A protein surface crowded with carboxylates is a demanding site to bind. Acidic side chains are well solvated, and a partner that covers them must replace their water with hydrogen bonds or opposite charges while also fitting the nonpolar patches between them. A largely helical, glutamate-rich site on a bacterial DUF86 domain-containing protein posed this problem for a nanobody. Every structure and outcome described here came from computational prediction, and no affinity was measured.

The target had the sequence MSIRHDRDLLEDIISSIEKIESYCEELNYSEFLNDSKTQDAIIRNKEIIGEAVSRVSIELKDNHPEIPWNNIKGTRNRLIHDYSGVNLDILWNIVKDDLPDLYLKITKIK

The starting nanobody was QVQLVESGGGLVQAEGSLRLSCLVSGDFDGSIFMGWYRQAPGKQREFVARISGIGRTSYADSVRGRFTISKDNSKKTLYLQMGSLQPEDTAVYYCRLRGRGPYWGQGTQVTVSS

In silico complex, binder last:
């Protein structure tokens, strides 16, 4: 378990958040609901974030309790395992509230 | 509350240079992207350049190689160094922060004479 490995995972998280933000540039909620291509791109990057979070060392997570590690993983699991479809209200709130907050916290670890 | 104040615009001859500044009051570090947009008369506002919180940059094709975006965290200032300016670069330039919310500056006029 090396600090360089955790650093690569954090960079993956940062990069995926930046991609999601760029996909949602100038997009309001109504436009989001009608843009299945953008929805799919966001979901993919959310999955990448969740996978990276699952691989972050226990040591790093214990040193940063301000980051909601379990909530990030739990949301990924709901989106992956919901065969009836994605709850778009939840996805939008993740994009508009959770991800900017996570970004701020992750970028301070460096 | 976050406020953005642009400066550094003006009149310059073609092939000249300008440096735009955007002073940020408030949470400078809370943005995912900081960037510049421009709007020429009769056209829609268009993306020019952006820089992420970790320093990754992106440019519109029309300005790549001529413009450089940078930031100074200690001065809470975003910069756009504009070189090899052409009349087509004439526009109002806006600074913008994205992340927790979109914030826009008031704009600064850049006019490039031929």
């Amino acid at each position: 378990m090396s600090i360089r490995h955790d650093r690569d995972l954090l960079e993956d998280i940062i990069s995926s958040i930046e991609k999601i933000e760029s996909y949602c540039e100038e997009l309001n909620y109504s436009e989001f609901l009608n843009d299945s291509k953008t929805q799919d791109a966001i979901i993919r990057n959310k999955e990448i974030i969740g996978e990276a979070v699952s691989r972050v060392s226990i040591e790093l997570k214990d040193n940063h309790p301000e980051i909601p590690w379990n909530n990030i993983k739990g949301t990924r699991n709901r989106l992956i395992h919901d065969y009836s479809g994605v709850n778009l209200d939840i996805l939008w709130n993740i994009v508009k509230d959770d991800l900017p907050d996570l970004y701020l916290k992750i970028t301070k670890i460096k | 509350q976050v406020q953005l104040v642009e400066s550094g615009g003006g009149l310059v001859q073609a092939e000249g240079s300008l440096r735009l500044s955007c002073l940020v009051s408030g949470d400078f570090d809370g943005s995912i992207f900081m960037g510049w947009y421009r709007q020429a008369p009769g056209k829609q506002r268009e993306f020019v350049a952006r820089i992420s919180g970790i320093g990754r940059t992106s440019y519109a094709d029309s300005v790549r190689g001529r413009f450089t975006i940078s930031k100074d965290n200690s001065k809470k200032t975003l910069y756009l160094q504009m070189g090899s300016l052409q009349p087509e670069d004439t526009a109002v330039y806006y600074c913008r922060l994205r992340g927790r919310g979109p914030y826009w500056g008031q704009g600064t006029q850049v006019t490039v004479s031929s």

Residues are numbered sequentially along each chain, not by an antibody scheme. At the outset, the nanobody's Arg50, Arg56, Arg96 and Arg98 formed salt bridges among the target's Glu18, Glu21, Glu25 and Glu26. Its Tyr37 and Ser52 hydrogen-bonded to the target's Glu25 and Glu18, respectively, while its Ile32, Phe33 and Ile54 supplied packing. Each design made one mutation in the template, the best nanobody so far, and was compared with it.

The first design, G53S, added a side chain to CDR2 where Gly53 made a backbone hydrogen bond to the target's Tyr103. Predicted affinity was lower. Serine only grazed the target's Tyr103 and Thr107, and the backbone bond disappeared. The nanobody's Arg56 gained a salt bridge to the target's Glu11, but its Ile32 and Arg98 lost contacts, suggesting that the added atoms had shifted the fit.

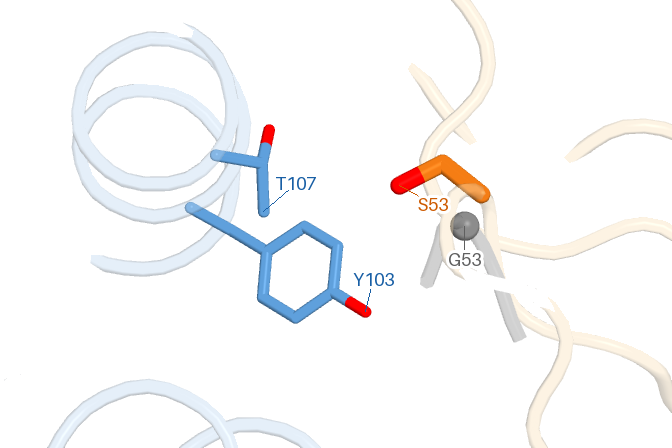
G53S is shown near the target's Tyr103 and Thr107, with the old residue in gray, the new in orange and target residues in blue. Dashes in these pictures mark polar contacts in a single prediction; the text goes by what most predictions agree on, which may be fewer bonds.

R56T replaced the CDR2 arginine that hydrogen-bonded to the target's Ser15 and paired with its Glu18. Computed binding went down. Threonine found no lasting contact, probably because a short, neutral side chain could neither reach the carboxylate nor balance its charge.

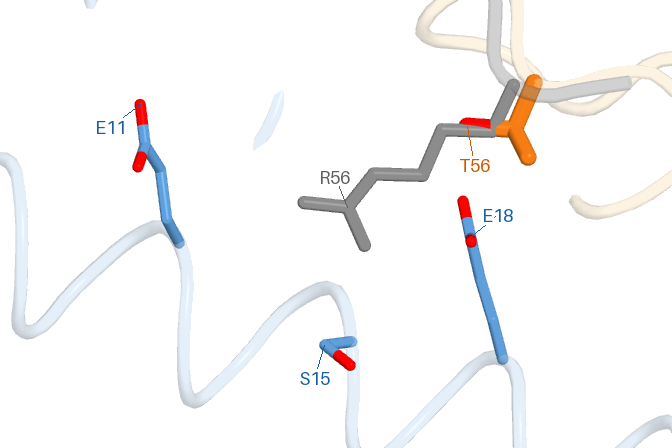
R56T is shown with the target's Glu11, Ser15 and Glu18.

In CDR1, I32M changed an isoleucine that lay against the target's Glu18, Glu21, Pro100 and Tyr103. The modelled interaction became much weaker, and the nanobody could no longer be placed reliably. Methionine is also hydrophobic, but its flexible, unbranched chain may have been a poor substitute for the compact shape of isoleucine.

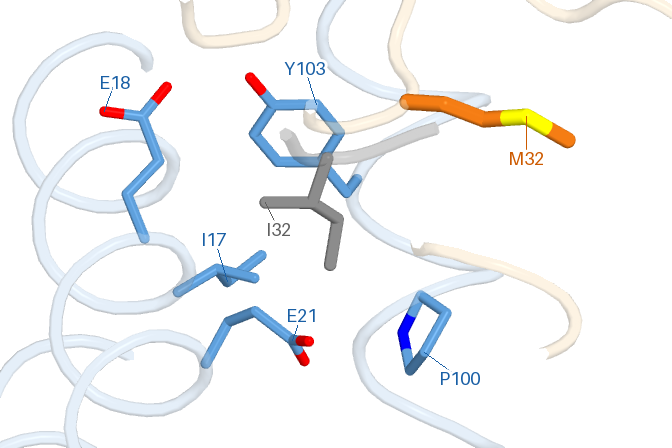
I32M, overlaid on the earlier design's pose, is shown among the target's Ile17, Glu18, Glu21, Pro100 and Tyr103.

I32L exchanged the same isoleucine, with the same neighbors, for its isomer. Predicted affinity fell sharply, again without a dependable binding geometry. Leucine has the same volume but branches one carbon farther from the backbone, so the two mutations together suggested a need for isoleucine's particular shape.

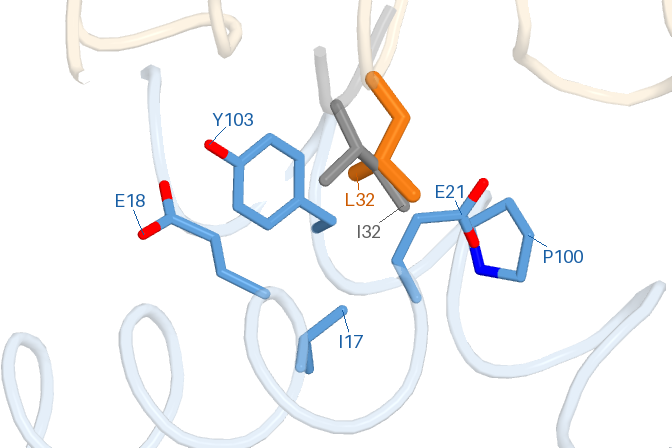
I32L is shown among the target's Ile17, Glu18, Glu21, Pro100 and Tyr103.

With R56Y, an aromatic ring took the place of the arginine bonded to the target's Ser15 and Glu18. Computed binding dropped steeply, and the arrangement of the complex became uncertain. Like threonine, tyrosine lacked the positive charge, and its rigid bulk may have imposed a further cost.

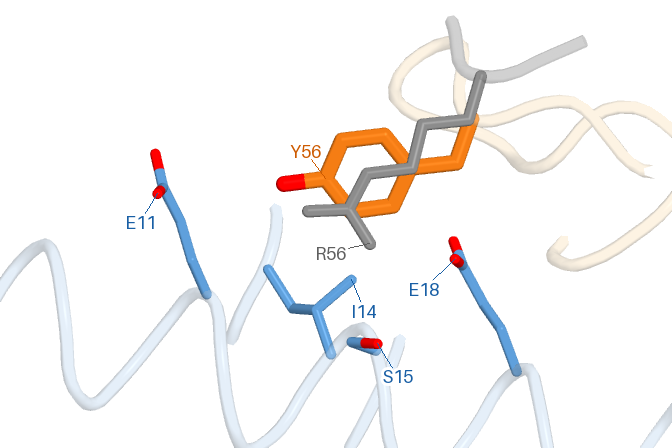
R56Y is shown with the target's Glu11, Ile14, Ser15 and Glu18.

S52E altered the CDR2 serine that hydrogen-bonded to the target's Glu18. The result was a far weaker modelled interaction, with no trustworthy structure for the complex. The mutation probably crowded a space suited to serine, and it would also have set one carboxylate beside another.

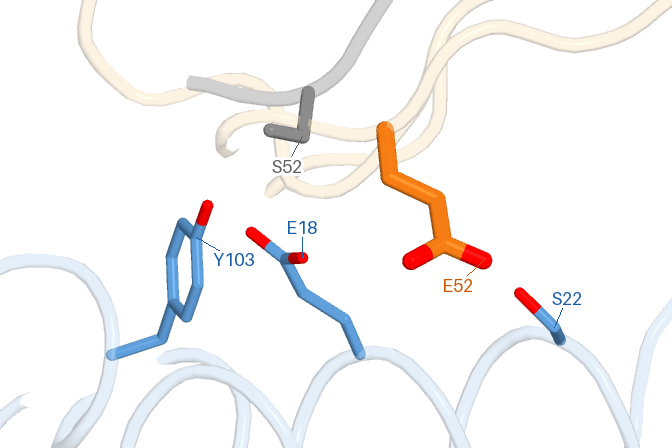
S52E is shown with the target's Glu18, Ser22 and Tyr103.

F33M removed the CDR1 ring that rested on the target's Glu18, Glu21 and Ser22. Predicted affinity was much lower, and no convincing binding mode emerged. Even polar residues offer methylene groups for packing, and a broad, flat ring plausibly covered this stretch of helix better than a thin, flexible chain could.

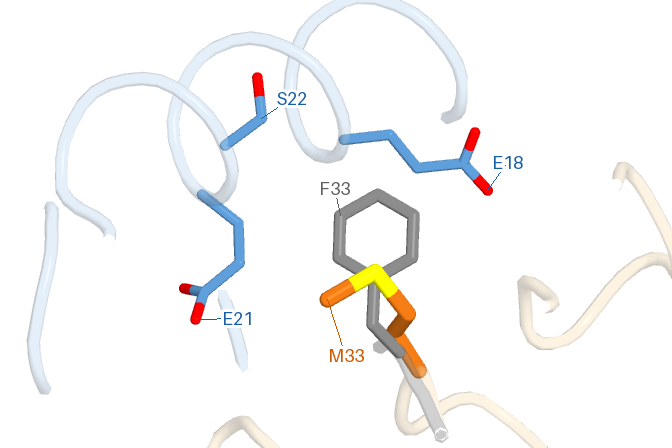
F33M, superimposed on the earlier design's pose, is shown with the target's Glu18, Glu21 and Ser22.

I54V trimmed one carbon from the CDR2 residue touching the target's Ile14. Computed binding went up, and this design became the template. Valine kept that contact, added packing against the target's Thr107 and made a backbone hydrogen bond to its Tyr103, although the nanobody's Arg56 lost its bond to the target's Ser15. The smaller branched side chain may have let the loop settle more snugly.

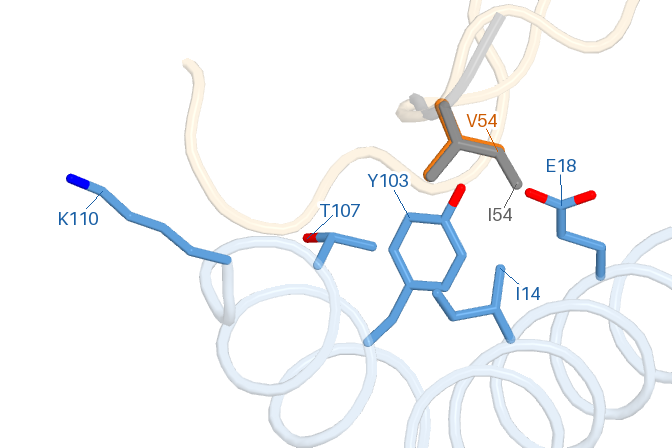
I54V is shown with the target's Ile14, Glu18, Tyr103, Thr107 and Lys110.

G99P constrained CDR3 at a glycine that only brushed the target's Glu21, Lys96 and Pro100. The modelled interaction stayed about the same, so the I54V template was kept. Proline did pack against the target's Glu21 and Pro100, but any gain may have been offset by its restriction of the backbone.

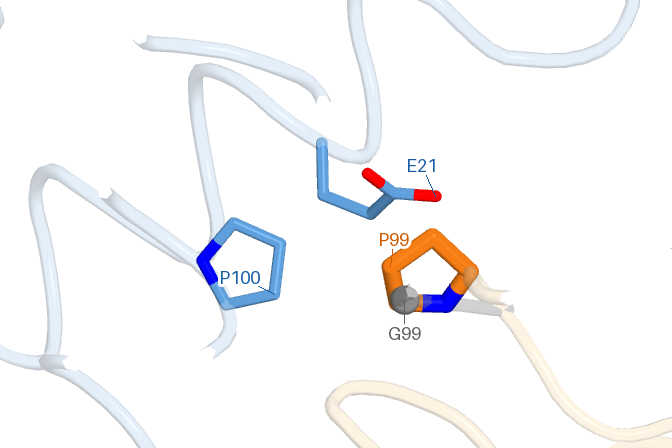
G99P is shown beside the target's Glu21 and Pro100.

S31F enlarged a CDR1 serine that had only marginal contact with the target's Tyr103. Predicted affinity was higher, and the mutation joined I54V in the template. Phenylalanine made equally little contact with that tyrosine, while a salt bridge between the nanobody's Arg100 and the target's Asp101 was lost. The contacts did not explain the improvement, though an effect on the shape of CDR1 was possible.

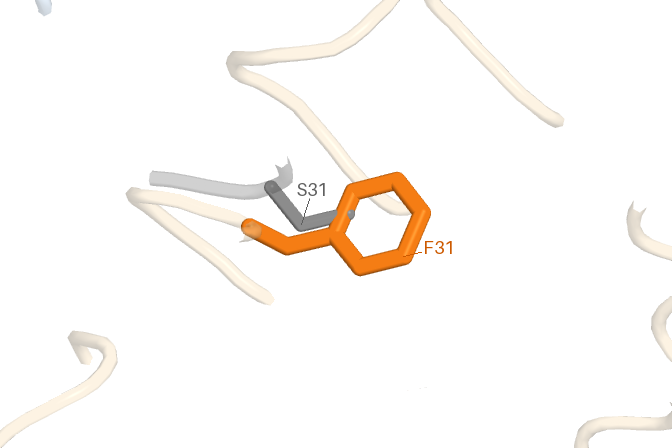
S31F is shown alone, with no target residue near enough to be drawn.

R56K exchanged one cation for another at a position now making just the salt bridge to the target's Glu18. Computed binding was essentially unchanged, and arginine stayed in the template. Lysine formed the same bridge. Set beside threonine and tyrosine, this implied that a positive charge on a long side chain mattered more than the guanidinium group itself.

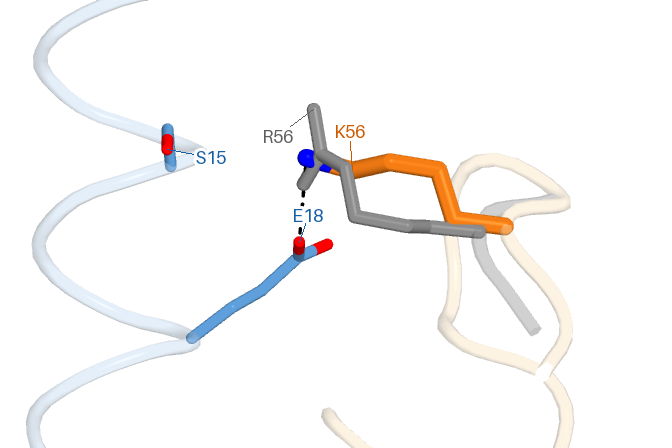
R56K is shown with the target's Ser15 and Glu18.

S52M put a longer, nonpolar side chain where serine both hydrogen-bonded to and packed against the target's Glu18. The modelled interaction weakened greatly. Methionine kept the packing but lost the hydrogen bond. The nanobody's Ile32 and Phe33 both parted from the target's Glu18, and Phe33 also left its Ser22. New contacts from the nanobody's Arg100 to the target's Asp101 and Leu104 did not compensate. The extra bulk seemed to have pried CDR1 away from the helix.

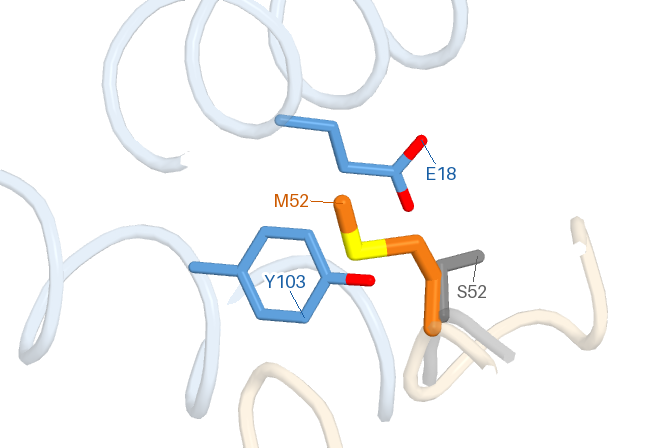
S52M is shown with the target's Glu18 and Tyr103.

G53R placed a long cation at the glycine whose backbone bonded to the target's Tyr103. Predicted affinity declined. Arginine lay along the target's Tyr103, Leu104 and Thr107 and hydrogen-bonded to the threonine, while the nanobody's Arg100 also reached the target's Leu104. As with serine, however, the backbone bond was lost, along with the packing of the nanobody's Ile32 on the target's Glu18. Either side chain probably prevented the close approach that glycine allowed.

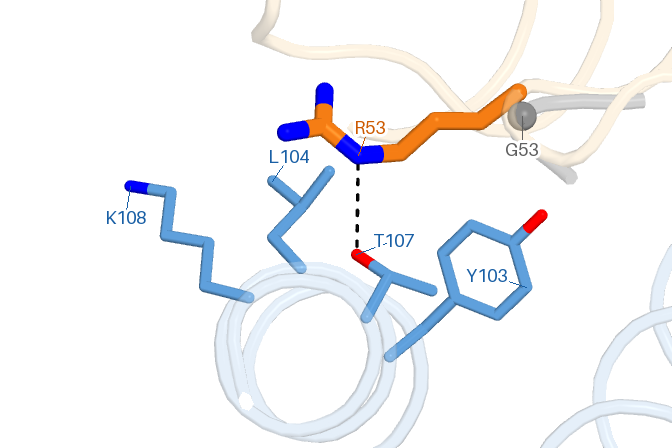
G53R is shown with the target's Tyr103, Leu104, Thr107 and Lys108.

S52N offered an amide in place of the hydroxyl that engaged the target's Glu18. Computed binding went down by a large margin. Asparagine preserved both the hydrogen bond and the packing, yet the nanobody's Phe33, Arg50 and Val54 lost their respective contacts with the target's Ser22, Glu25 and Ile14. Acidic, nonpolar and neutral polar replacements had now all been costly, and all were larger than serine, which pointed to size as the common cause.

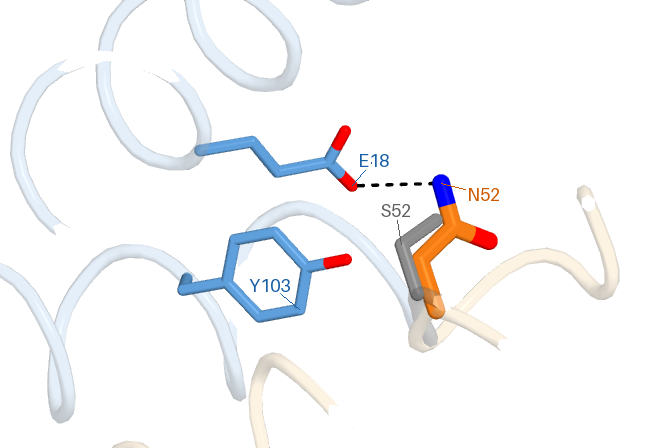
S52N is shown with the target's Glu18 and Tyr103.

R100H changed a CDR3 arginine that had no persistent target contact in this template. There was little change in predicted affinity, and the mutation was not adopted. Histidine rested against the target's Pro100 and Asp101, but these contacts were probably too peripheral to add much.

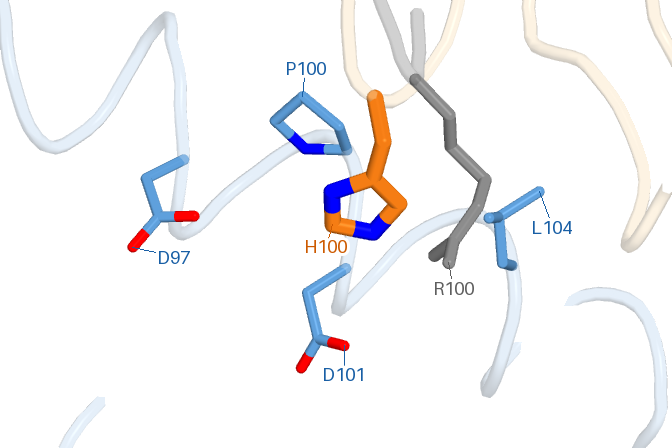
R100H is shown with the target's Asp97, Pro100, Asp101 and Leu104.

R96I removed the charge from a CDR3 residue then paired with the target's Glu26. The modelled interaction held roughly level, leaving the template as it was. Isoleucine made no stable contact, and the nanobody's Arg98 lost a hydrogen bond to the backbone of the target's Glu21. The framework residue Tyr37, however, gained a hydrogen bond and packing with the target's Glu26, which may have made up for the missing ion pair.

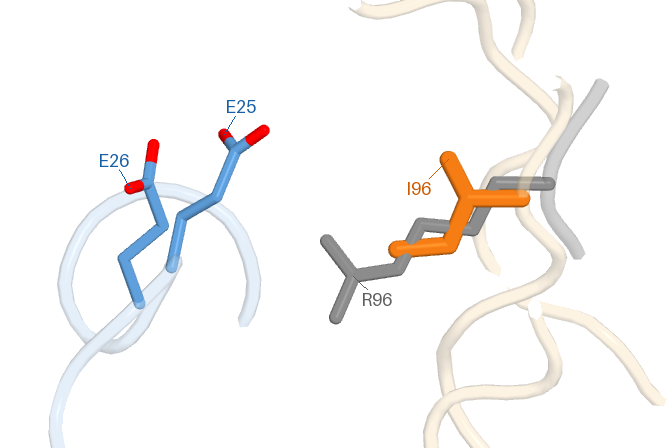
R96I is shown with the target's Glu25 and Glu26.

D29E lengthened a CDR1 aspartate that lay just within reach of the target's Leu104 and Lys108. Computed binding hardly moved, and aspartate was retained. Glutamate formed a salt bridge with that lysine, but an ion pair between flexible, presumably exposed side chains may only have repaid the water and freedom of motion it cost.

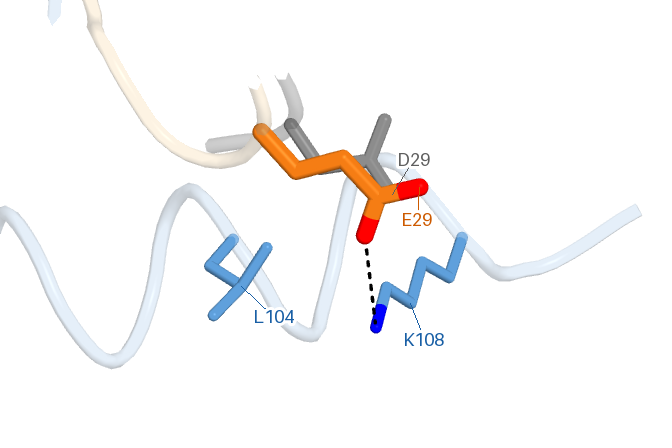
D29E is shown with the target's Leu104 and Lys108.

P102T replaced a CDR3 proline that made no sustained contact with the target. The modelled interaction got stronger, and the mutation was carried forward. Threonine likewise stayed clear of the target, but the nanobody's Arg100 now paired with the target's Asp101 and packed against its Leu104. Meanwhile, the nanobody's Ile32, Arg96 and Arg98 lost contacts with the target's Glu18, Glu26 and Glu21 backbone, respectively, and Arg98 came close to the like charge of the target's Lys96. Removing the proline may have freed CDR3 to adjust, although these mixed changes did not identify the source of the gain.

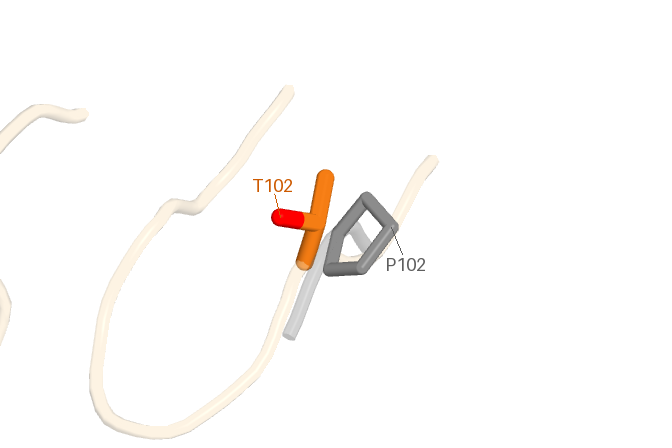
P102T is shown alone, since no target residue lies close enough to be drawn.

The best design overall thus combined S31F, I54V and P102T. Its predicted affinity was far higher than that of the starting nanobody, and its interface was modelled with confidence.

Its sequence was QVQLVESGGGLVQAEGSLRLSCLVSGDFDGFIFMGWYRQAPGKQREFVARISGVGRTSYADSVRGRFTISKDNSKKTLYLQMGSLQPEDTAVYYCRLRGRGTYWGQGTQVTVSS

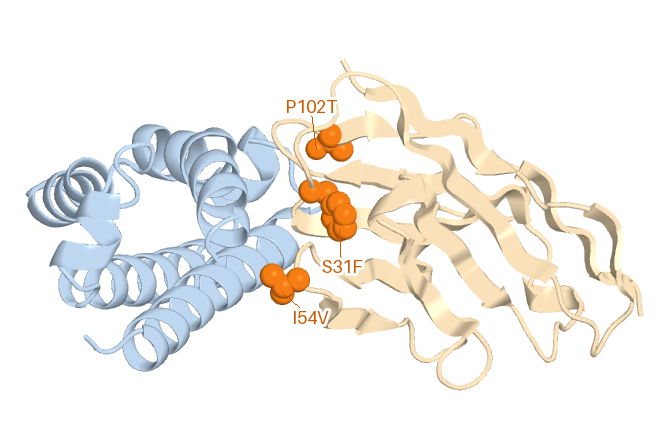
The final complex is shown with the target in pale blue, the nanobody in pale orange and the side chains changed by S31F, I54V and P102T as orange spheres.

Taken together, the predictions favored a closely fitted core surrounded by positive charge. In CDR1, they called for the branching of Ile32 against the target's Glu21, Pro100 and Tyr103, and the ring of Phe33 over its Glu18, Glu21 and Ser22. In CDR2, they preferred a small hydrogen-bond donor, Ser52, at the target's Glu18, the bare backbone of Gly53 at its Tyr103, and a compact Val54 at its Ile14. Position 56 needed a long cation for the target's Glu18, with arginine and lysine serving about equally.

The final model also paired the nanobody's Tyr37, Arg50 and Arg96 with the target's Glu25, and its Arg98 with the target's Glu21. Of these, only Arg96 was mutated, and it was replaceable. Phe31 and Thr102 of the nanobody improved computed binding while making little or no direct contact, whereas added contacts from its positions 29, 99 and 100 brought no clear benefit. The predictions argued against enlarging positions 52 or 53, reshaping the side chains at 32 or 33, or removing the charge at 56. New contacts did not repay a disturbance of that core.